User: What is the target, and where does the antibody sit on it?

Model: The target is ribonuclease P protein component 2 from a DPANN-group archaeon. The site is a largely helical surface with adjoining loops, mixing acidic side chains, hydrophobic patches and exposed backbone. The structures and the direction of every binding change are computed, with no measurement to confirm them.

User: Here is the target: MKIKPMLPSLKEKKRYISFEIVSKEKFSADETAEAVNSSVLELLGTLETGKAGILFLKDKFQNNAGVVKTGHRYVDKVRTALALIKNIDNRDVVFRTRIVSGTLKKAINKFNEIKRTER

And the starting Fv, numbered sequentially along each chain: VH: QVQLVQSGPEVKKPGASVKVSCKASGYTSTTRIYSWVRQAPGQGLEWLGWILRRFGATNYAQKFQGRVTMTTDTSTSTASMELRSLRSDDTAVYYCARVIPQLTGEGPGGIKYYSDPWGQGTLVTVSS VL: DIQMTQSPVSLSASVGDRVTITCRASQSIGNALNWYQQKPGRAPKLLIYYASSLQTGGPSRFSGRGSETEFSLTISSLQPEDFATYYCQQGTGNGSTFGQGTKLEIK

Co-folded model of the target and the binder:
């Protein structure tokens, strides 16, 4: 199947949601990805998820901070899905959105600032 | 590691129902998506469907629509699959598996997944 | 519906041989193709996910290739413990379809 006219770069904007996990524990990128991807799928279902262009940027996740890319119309739904994650393997968490940005660079810069000041 | 432990073997008559359970334990006892797959004697793997734990959303294979019900119980970390109106060709080993999804950021589909680990399997025998 | 076609249905080979098993999808699935190994009397076990990623702890002699509609699993030097049935599975989120399986027998 070839990419078709619904490519967001031509007609729809992308957003990057920078988040942090507030917890006593540090989480791996893999377990965070499973939690994020599953919560999005649970909230939106397969049909809407397939339209939304949602991607957890696993390679940018470190020190309980990460970024999710999404189609701009799905920002609030993705933020809701993150907020619904109450634990990862019975370890309590709170997902907190820090910034929503049109560029990855801004999203990454902001979460790097958060990591340096949150101790 | 995650372990999925299934209920024991069942023997049923045609027309009856069977319920197979799958308990998640270990570090990932909060498994969110369970898939059910069966294997008739000497045959390949056949997918029955999956269930997403939080809201109980299900996706059943069309062959089993109307005959299968999948549920979860978060308090016990247990998924269950009930197959009704049993026939002799429902004789199979029934497996549950944890589904690991990845959202791809692309359309259409936007989702890919694999299953790991699998339960040990539950033999269901349907005979008159 | 996406149909998965595996070949060969069965295969005999000697320890040390290089073997290749193929899987075709009736329509493009990107890299959403998984390989499972099943030994007699045991549950399937994930071997390779997303076409080419070896599951953690899996033997390096196993490799996967392919994209879109054509995929293969290669064992570079067959070992006695590789006697099993191998299944491909498309994992695109719209149901799940397995290939019919390839039984690998060691001569």
């Amino acid at each position: 199947m070839k990419i078709k006219p619904m490519l967001p770069s031509l007609k729809e904007k992308k957003r990057y949601i920078s988040f942090e996990i507030v917890s006593k524990e540090k989480f791996s990128a893999d377990e965070t990805a499973e939690a994020v991807n599953s919560s999005v799928l649970e909230l939106l279902g397969t049909l809407e998820t397939g339209k939304a262009g949602i991607l957890f940027l696993k390679d940018k996740f470190q020190n309980n901070a990460g970024v999710v890319k999404t189609g701009h119309r799905y920002v609030d739904k993705v933020r809701t899905a993150l907020a619904l994650i109450k634990n990862i393997d019975n370890r309590d968490v709170v997902f907190r959105t820090r910034i929503v940005s049109g560029t990855l660079k801004k999203a990454i810069n902001k979460f790097n600032e958060i990591k340096r000041t949150e101790r | 590691q995650v372990q999925l432990v299934q209920s024991g073997p069942e023997v049923k008559k045609p027309g009856a129902s069977v319920k197979v359970s799958c308990k998640a334990s270990g570090y990932t006892s909060t498994t969110r998506i369970y898939s059910w797959v069966r294997q008739a004697p000497g045959q390949g793997l056949e997918w029955l469907g999956w269930i997403l734990r939080r809201f109980g959303a299900t996706n059943y294979a069309q062959k089993f629509q109307g005959r299968v019900t999948m549920t979860t119980d978060t308090s016990t970390s247990t998924a269950s699959m009930e197959l009704r109106s049993l026939r002799s060709d429902d004789t199979a080993v029934y497996y549950c598996a944890r589904v690991i999804p990845q959202l791809t950021g692309e359309g259409p589909g936007g989702i890919k997944y694999y299953s790991d680990p699998w339960g040990q399997g539950t033999l269901v025998t349907v005979s008159s | 519906d996406i149909q998965m076609t595996q070949s060969p249905v069965s295969l005999s080979a000697s320890v040390g041989d290089r073997v290749t098993i193929t899987c075709r999808a009736s329509q493009s699935i990107g890299n959403a193709l998984n390989w499972y190994q099943q030994k007699p009397g045991r549950a399937p076990k994930l071997l390779i996910y997303y076409a080419s990623s070896l599951q953690t702890g899996g033997p390096s002699r196993f490799s996967g290739r392919g994209s879109e509609t054509e995929f293969s699993l290669t064992i570079s030097s067959l070992q006695p413990e590789d006697f099993a049935t191998y299944y491909c599975q498309q994992g695109t989120g719209n149901g799940s379809t397995f290939g019919q399986g390839t039984k690998l027998e060691i001569k």

What does VH F55R do?

Model: VH F55, in CDR-H2, lies against target E42 and L43. The substitution is computed to be favorable, so this candidate becomes the parent sequence. The arginine only grazes L43, but the salt bridge to E42 passes from VH R32 to VH R54, and VH I33 and P101 settle against target L41. A positive charge may suit the surroundings of E42 better than an aromatic ring does.

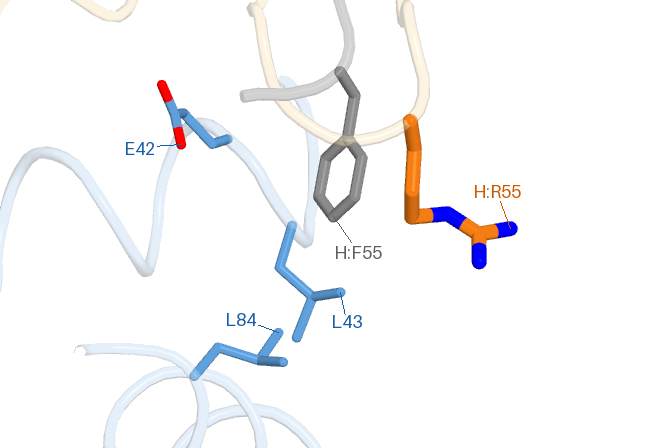
VH F55R near target E42, L43 and L84, with the old side chain gray, the new one orange and target residues blue. Only one of the repeated predictions is pictured each time, with dashes for its possible hydrogen bonds; the text counts only contacts that most of the models share.

User: What about VH L52F?

Model: VH L52, also in CDR-H2, rests on target L41 and E42. Phenylalanine comes out ahead in the prediction and is carried forward. It has the same partners, while VH R32 gains packing with target A35 and S38, and VH I33 and P101 leave L41. The broader ring plausibly covers this stretch of helix more fully.

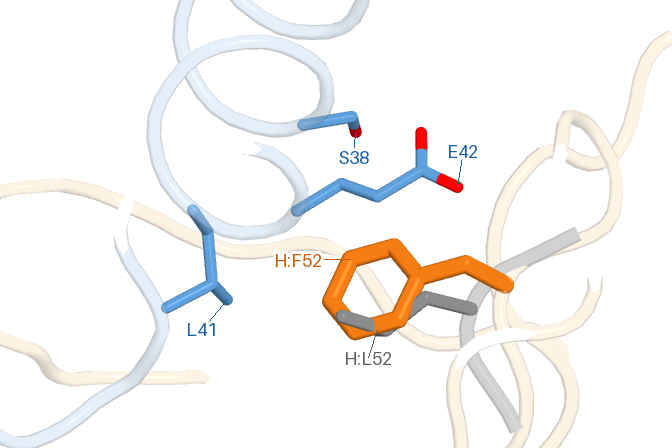
VH L52F beside target S38, L41 and E42, with the old binder superimposed on the new pose.

User: And VH R53Y together with VH G105K?

Model: VH R53 in CDR-H2 has no stable partner in this parent sequence, while VH G105 in CDR-H3 forms a main-chain hydrogen bond with the backbone of target I54. The pair is computed to be unfavorable and is dropped. The tyrosine finds no partner either. The lysine lies against target L55, loses the backbone bond and brings its charge close to target K69. That makes G105K the likelier cause, though this candidate does not isolate it.

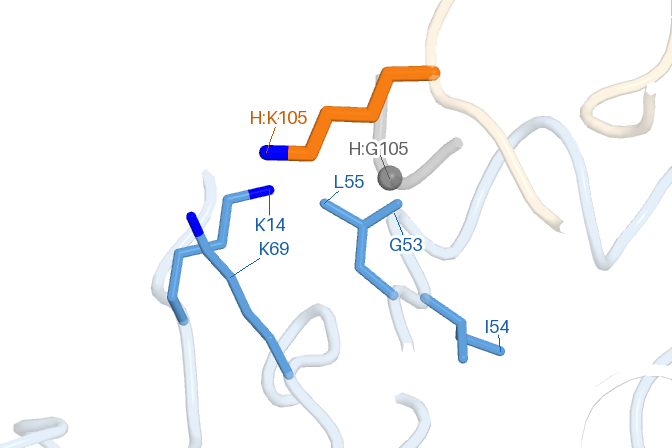
VH G105K with target K14, G53, I54, L55 and K69.

User: How does VH R54N with VH Q102Y fare?

Model: VH R54 packs against target S39, E42 and L84, with a salt bridge to E42 and hydrogen bonds to S39 and the L84 backbone. VH Q102, in CDR-H3, just brushes target N37. In the prediction this candidate comes out ahead, and both substitutions join the parent sequence.

The asparagine bonds to the backbone of target L84 and K86, and the tyrosine lightly touches target N37 and L55. VH R55 now hydrogen-bonds to S39, although VH P101 loses its bond to N37. Shortening residue 54 may make room for the neighboring arginine, but neither substitution can take the credit alone.

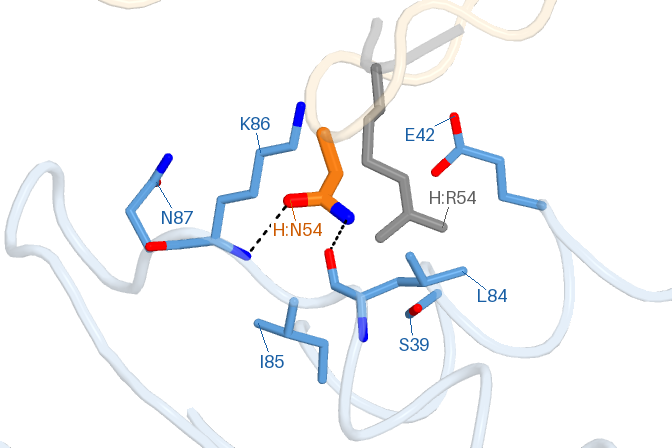
VH R54N with target S39, E42, L84 and K86.

User: What happens with VH R32Q plus VL G93T?

Model: VH R32, in CDR-H1, lies along target E34, A35 and S38 and bonds to the N87 backbone. VL G93, in CDR-L3, skims target T46. The predicted result is about level, so the parent sequence stays. Glutamine keeps the packing without the hydrogen bond, threonine still only skims T46, and VH I111 loses its packing with target T46 and T49. The bond to N87 appears dispensable.

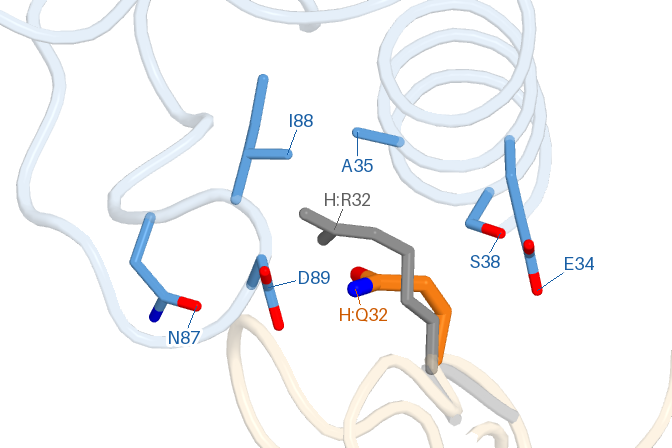
VH R32Q with target E34, A35, S38 and N87.

User: And VH D116A?

Model: VH D116, at the end of CDR-H3, makes no lasting contact with the target. Alanine is computed to be roughly neutral and is not kept. It also has no partner, which probably explains the result, despite some shifted contacts elsewhere in the loops.

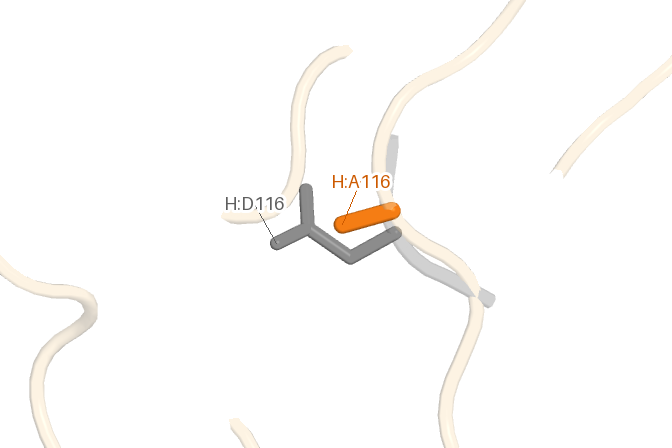
VH D116A, with no target residue near enough to be drawn.

User: What about combining VH F52V and VH Y102N?

Model: VH F52 now spans target S38, L41 and E42, while VH Y102 grazes target N37 and L55. This candidate comes out behind in the prediction and is set aside. Valine retains only E42, asparagine just reaches N37, and target T46 loses contacts with VH I111 and VL N94. Given the earlier gain from leucine to phenylalanine, position 52 seems to need bulk, although Y102N may contribute.

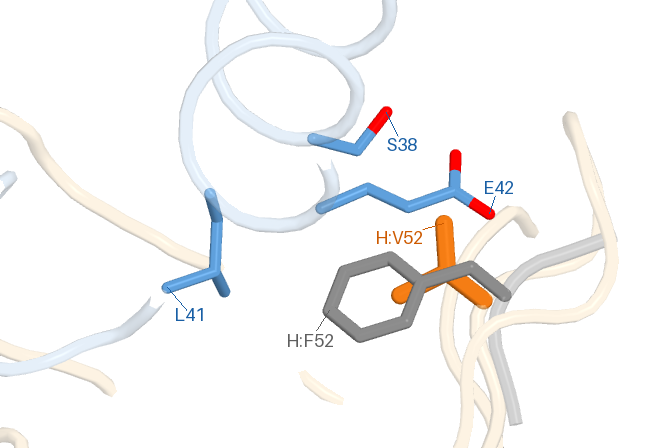
VH F52V with target S38, L41 and E42.

User: How about VH N54G with VH G105R?

Model: Both old residues hydrogen-bond to target backbone, VH N54 at L84 and K86 and VH G105 at I54. The combination is computed to be unfavorable, leaving the parent sequence unchanged. Those bonds disappear, and the new glycine merely brushes target E42. The arginine presses against target G53, L55 and the like-charged K69, while VH E106 and G110 lose their backbone bonds to target G53 and G50. As with G105K, a long cationic side chain probably disturbs the loop's backbone pairing, but again another substitution shares the result.

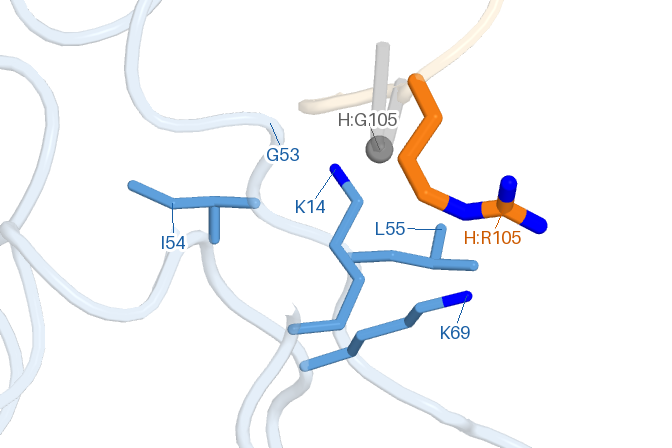
VH G105R with target K14, G53, I54, L55 and K69.

User: What does VH R32L with VH E106T give?

Model: VH R32 has its packing on target E34, A35 and S38 and its bond to N87. VH E106, in CDR-H3, pairs backbone to backbone with target G53. The prediction hardly moves, and neither substitution is adopted. Leucine preserves the packing, while threonine loses the backbone bond and only skims target G50 and G53. VH P101 regains its bond to target N37, which might offset that loss.

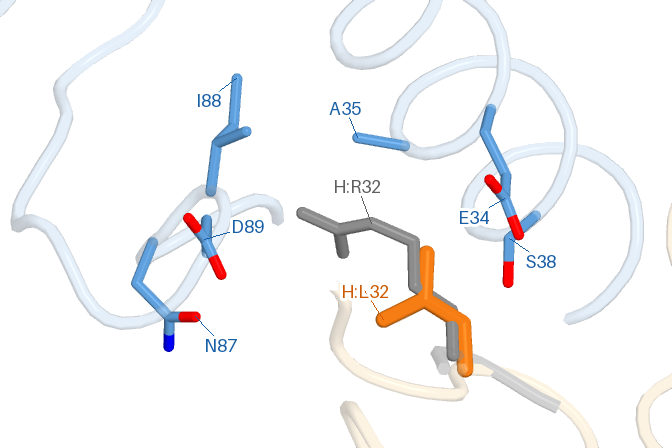
VH R32L with target E34, A35, S38 and N87.

User: And VH L103K?

Model: VH L103, in CDR-H3, nestles among target N37, V40, T49 and I54. Lysine comes out behind in the prediction, so leucine stays. The new side chain leaves that patch for target L55, and VH G105, E106 and G109 lose their backbone bonds to target I54, G53 and G50. Burying a charge in a largely nonpolar spot is costly, and the leucine likely anchors the loop so that its backbone can pair.

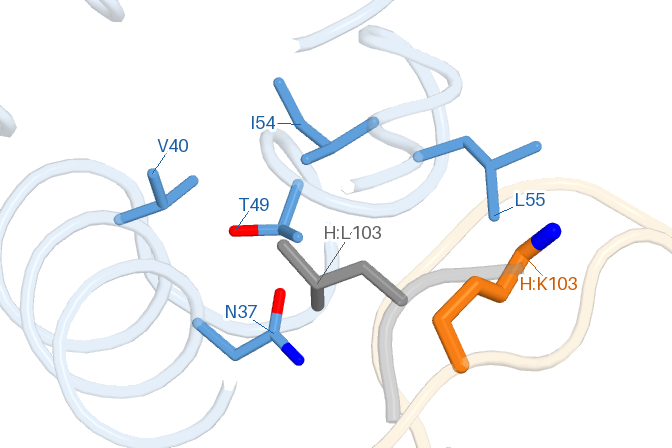
VH L103K with target N37, V40, T49, I54 and L55.

User: What about VH Y102F?

Model: VH Y102 has only glancing contact with target N37 and L55. The substitution is computed to make little difference, and tyrosine remains. Phenylalanine still brushes N37, suggesting that the hydroxyl adds little.

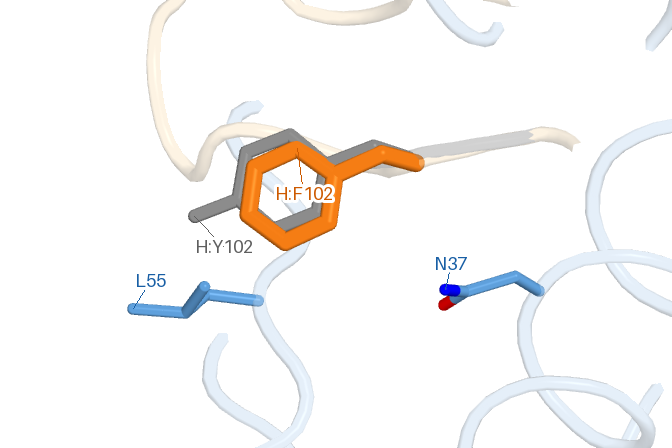
VH Y102F with target N37 and L55.

User: How does VH R32L do alongside VH N54D?

Model: VH R32 contacts target E34, A35, S38 and N87, and VH N54 bonds to the backbone of target L84 and K86. This candidate comes out about even in the prediction and is not carried forward. Leucine rests on E34 and S38, while aspartate gives up the backbone bonds and just reaches target E42. The asparagine's bonds therefore seem nonessential, which casts more suspicion on G105R in its pairing with N54G.

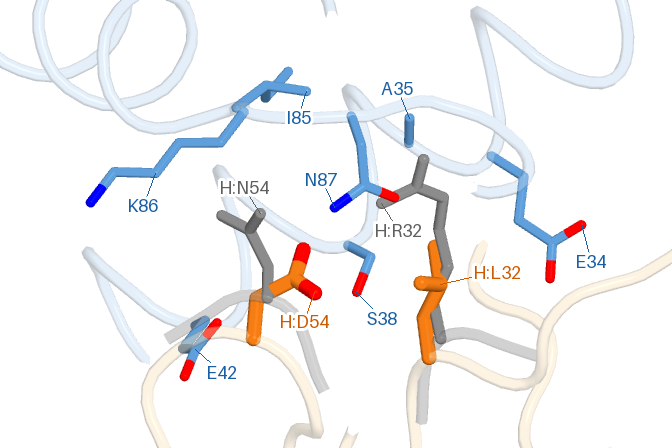
VH R32L and VH N54D with target E34, A35, S38, E42, K86 and N87.

User: And VH P108S?

Model: VH P108, in CDR-H3, lightly touches target G50. The computed outcome is essentially unchanged, so the parent sequence stands. Serine makes the same faint contact, and the loop apparently does not depend on proline's rigidity here.

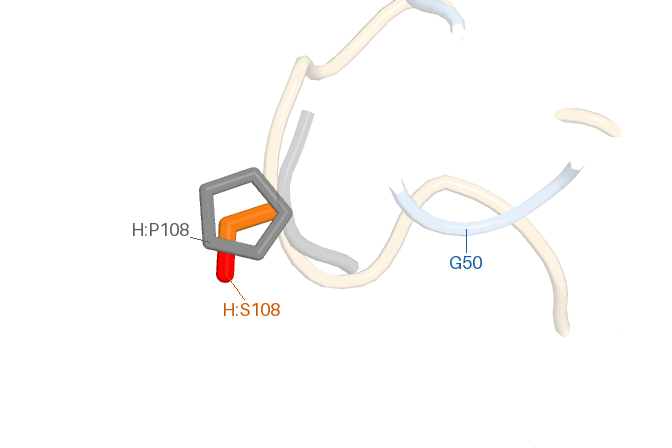
VH P108S with target G50.

User: What does VH A57L do?

Model: VH A57, in CDR-H2, sits against target E42 and hydrogen-bonds to it through its own backbone. Leucine is level with alanine in the prediction and is not retained. Both interactions persist, and the extra bulk finds no new partner. The backbone probably matters more here than the side chain.

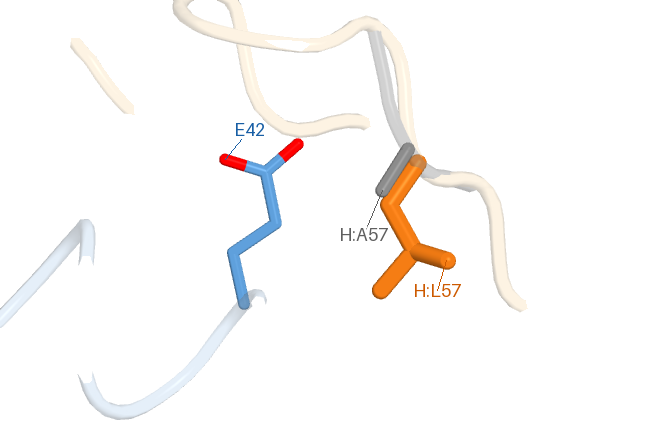
VH A57L with target E42.

User: Which sequence is best overall?

Model: The one carrying VH L52F, R54N, F55R and Q102Y, with VL unchanged. It comes out far ahead of the start in the prediction, and its interface is modelled with confidence.

Its sequence is: VH: QVQLVQSGPEVKKPGASVKVSCKASGYTSTTRIYSWVRQAPGQGLEWLGWIFRNRGATNYAQKFQGRVTMTTDTSTSTASMELRSLRSDDTAVYYCARVIPYLTGEGPGGIKYYSDPWGQGTLVTVSS VL: DIQMTQSPVSLSASVGDRVTITCRASQSIGNALNWYQQKPGRAPKLLIYYASSLQTGGPSRFSGRGSETEFSLTISSLQPEDFATYYCQQGTGNGSTFGQGTKLEIK

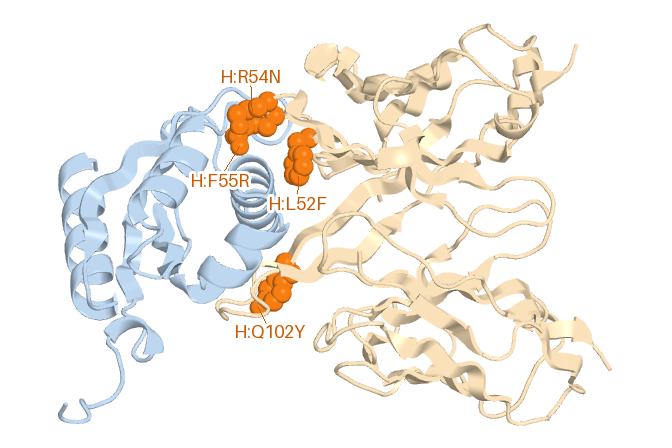
The whole final complex, with the target pale blue, the binder pale orange and side chains that differ from the start as orange spheres.

User: What does this target want from a binder?

Model: The predictions favor an interface carried mainly by CDR-H2 and CDR-H3. In CDR-H2, they prefer a large aromatic at VH 52, covering target S38, L41 and E42. They also prefer arginine at VH 55, which in the final model bonds to target S39 and forms a salt bridge with E42, while the backbone of VH 55 to 57 holds that same glutamate. Asparagine at VH 54 and tyrosine at VH 102 are favored as a pair, with their separate roles unresolved.

In CDR-H3, the predictions favor a hydrophobic leucine at VH 103 and probably glycine at VH 105, letting the loop pair with the backbone of target G50, G53 and I54. VH R98 also forms a modelled salt bridge with target E34, though no candidate tests it.

The substitutions tried at VH 32, 57, 106, 108 and 116 and at VL 93 look tolerated but bring no predicted gain. The predictions argue against lysine at VH 103 and, less certainly because those substitutions come in pairs, against a small side chain at VH 52 or a long positive one at VH 105, beside target K69.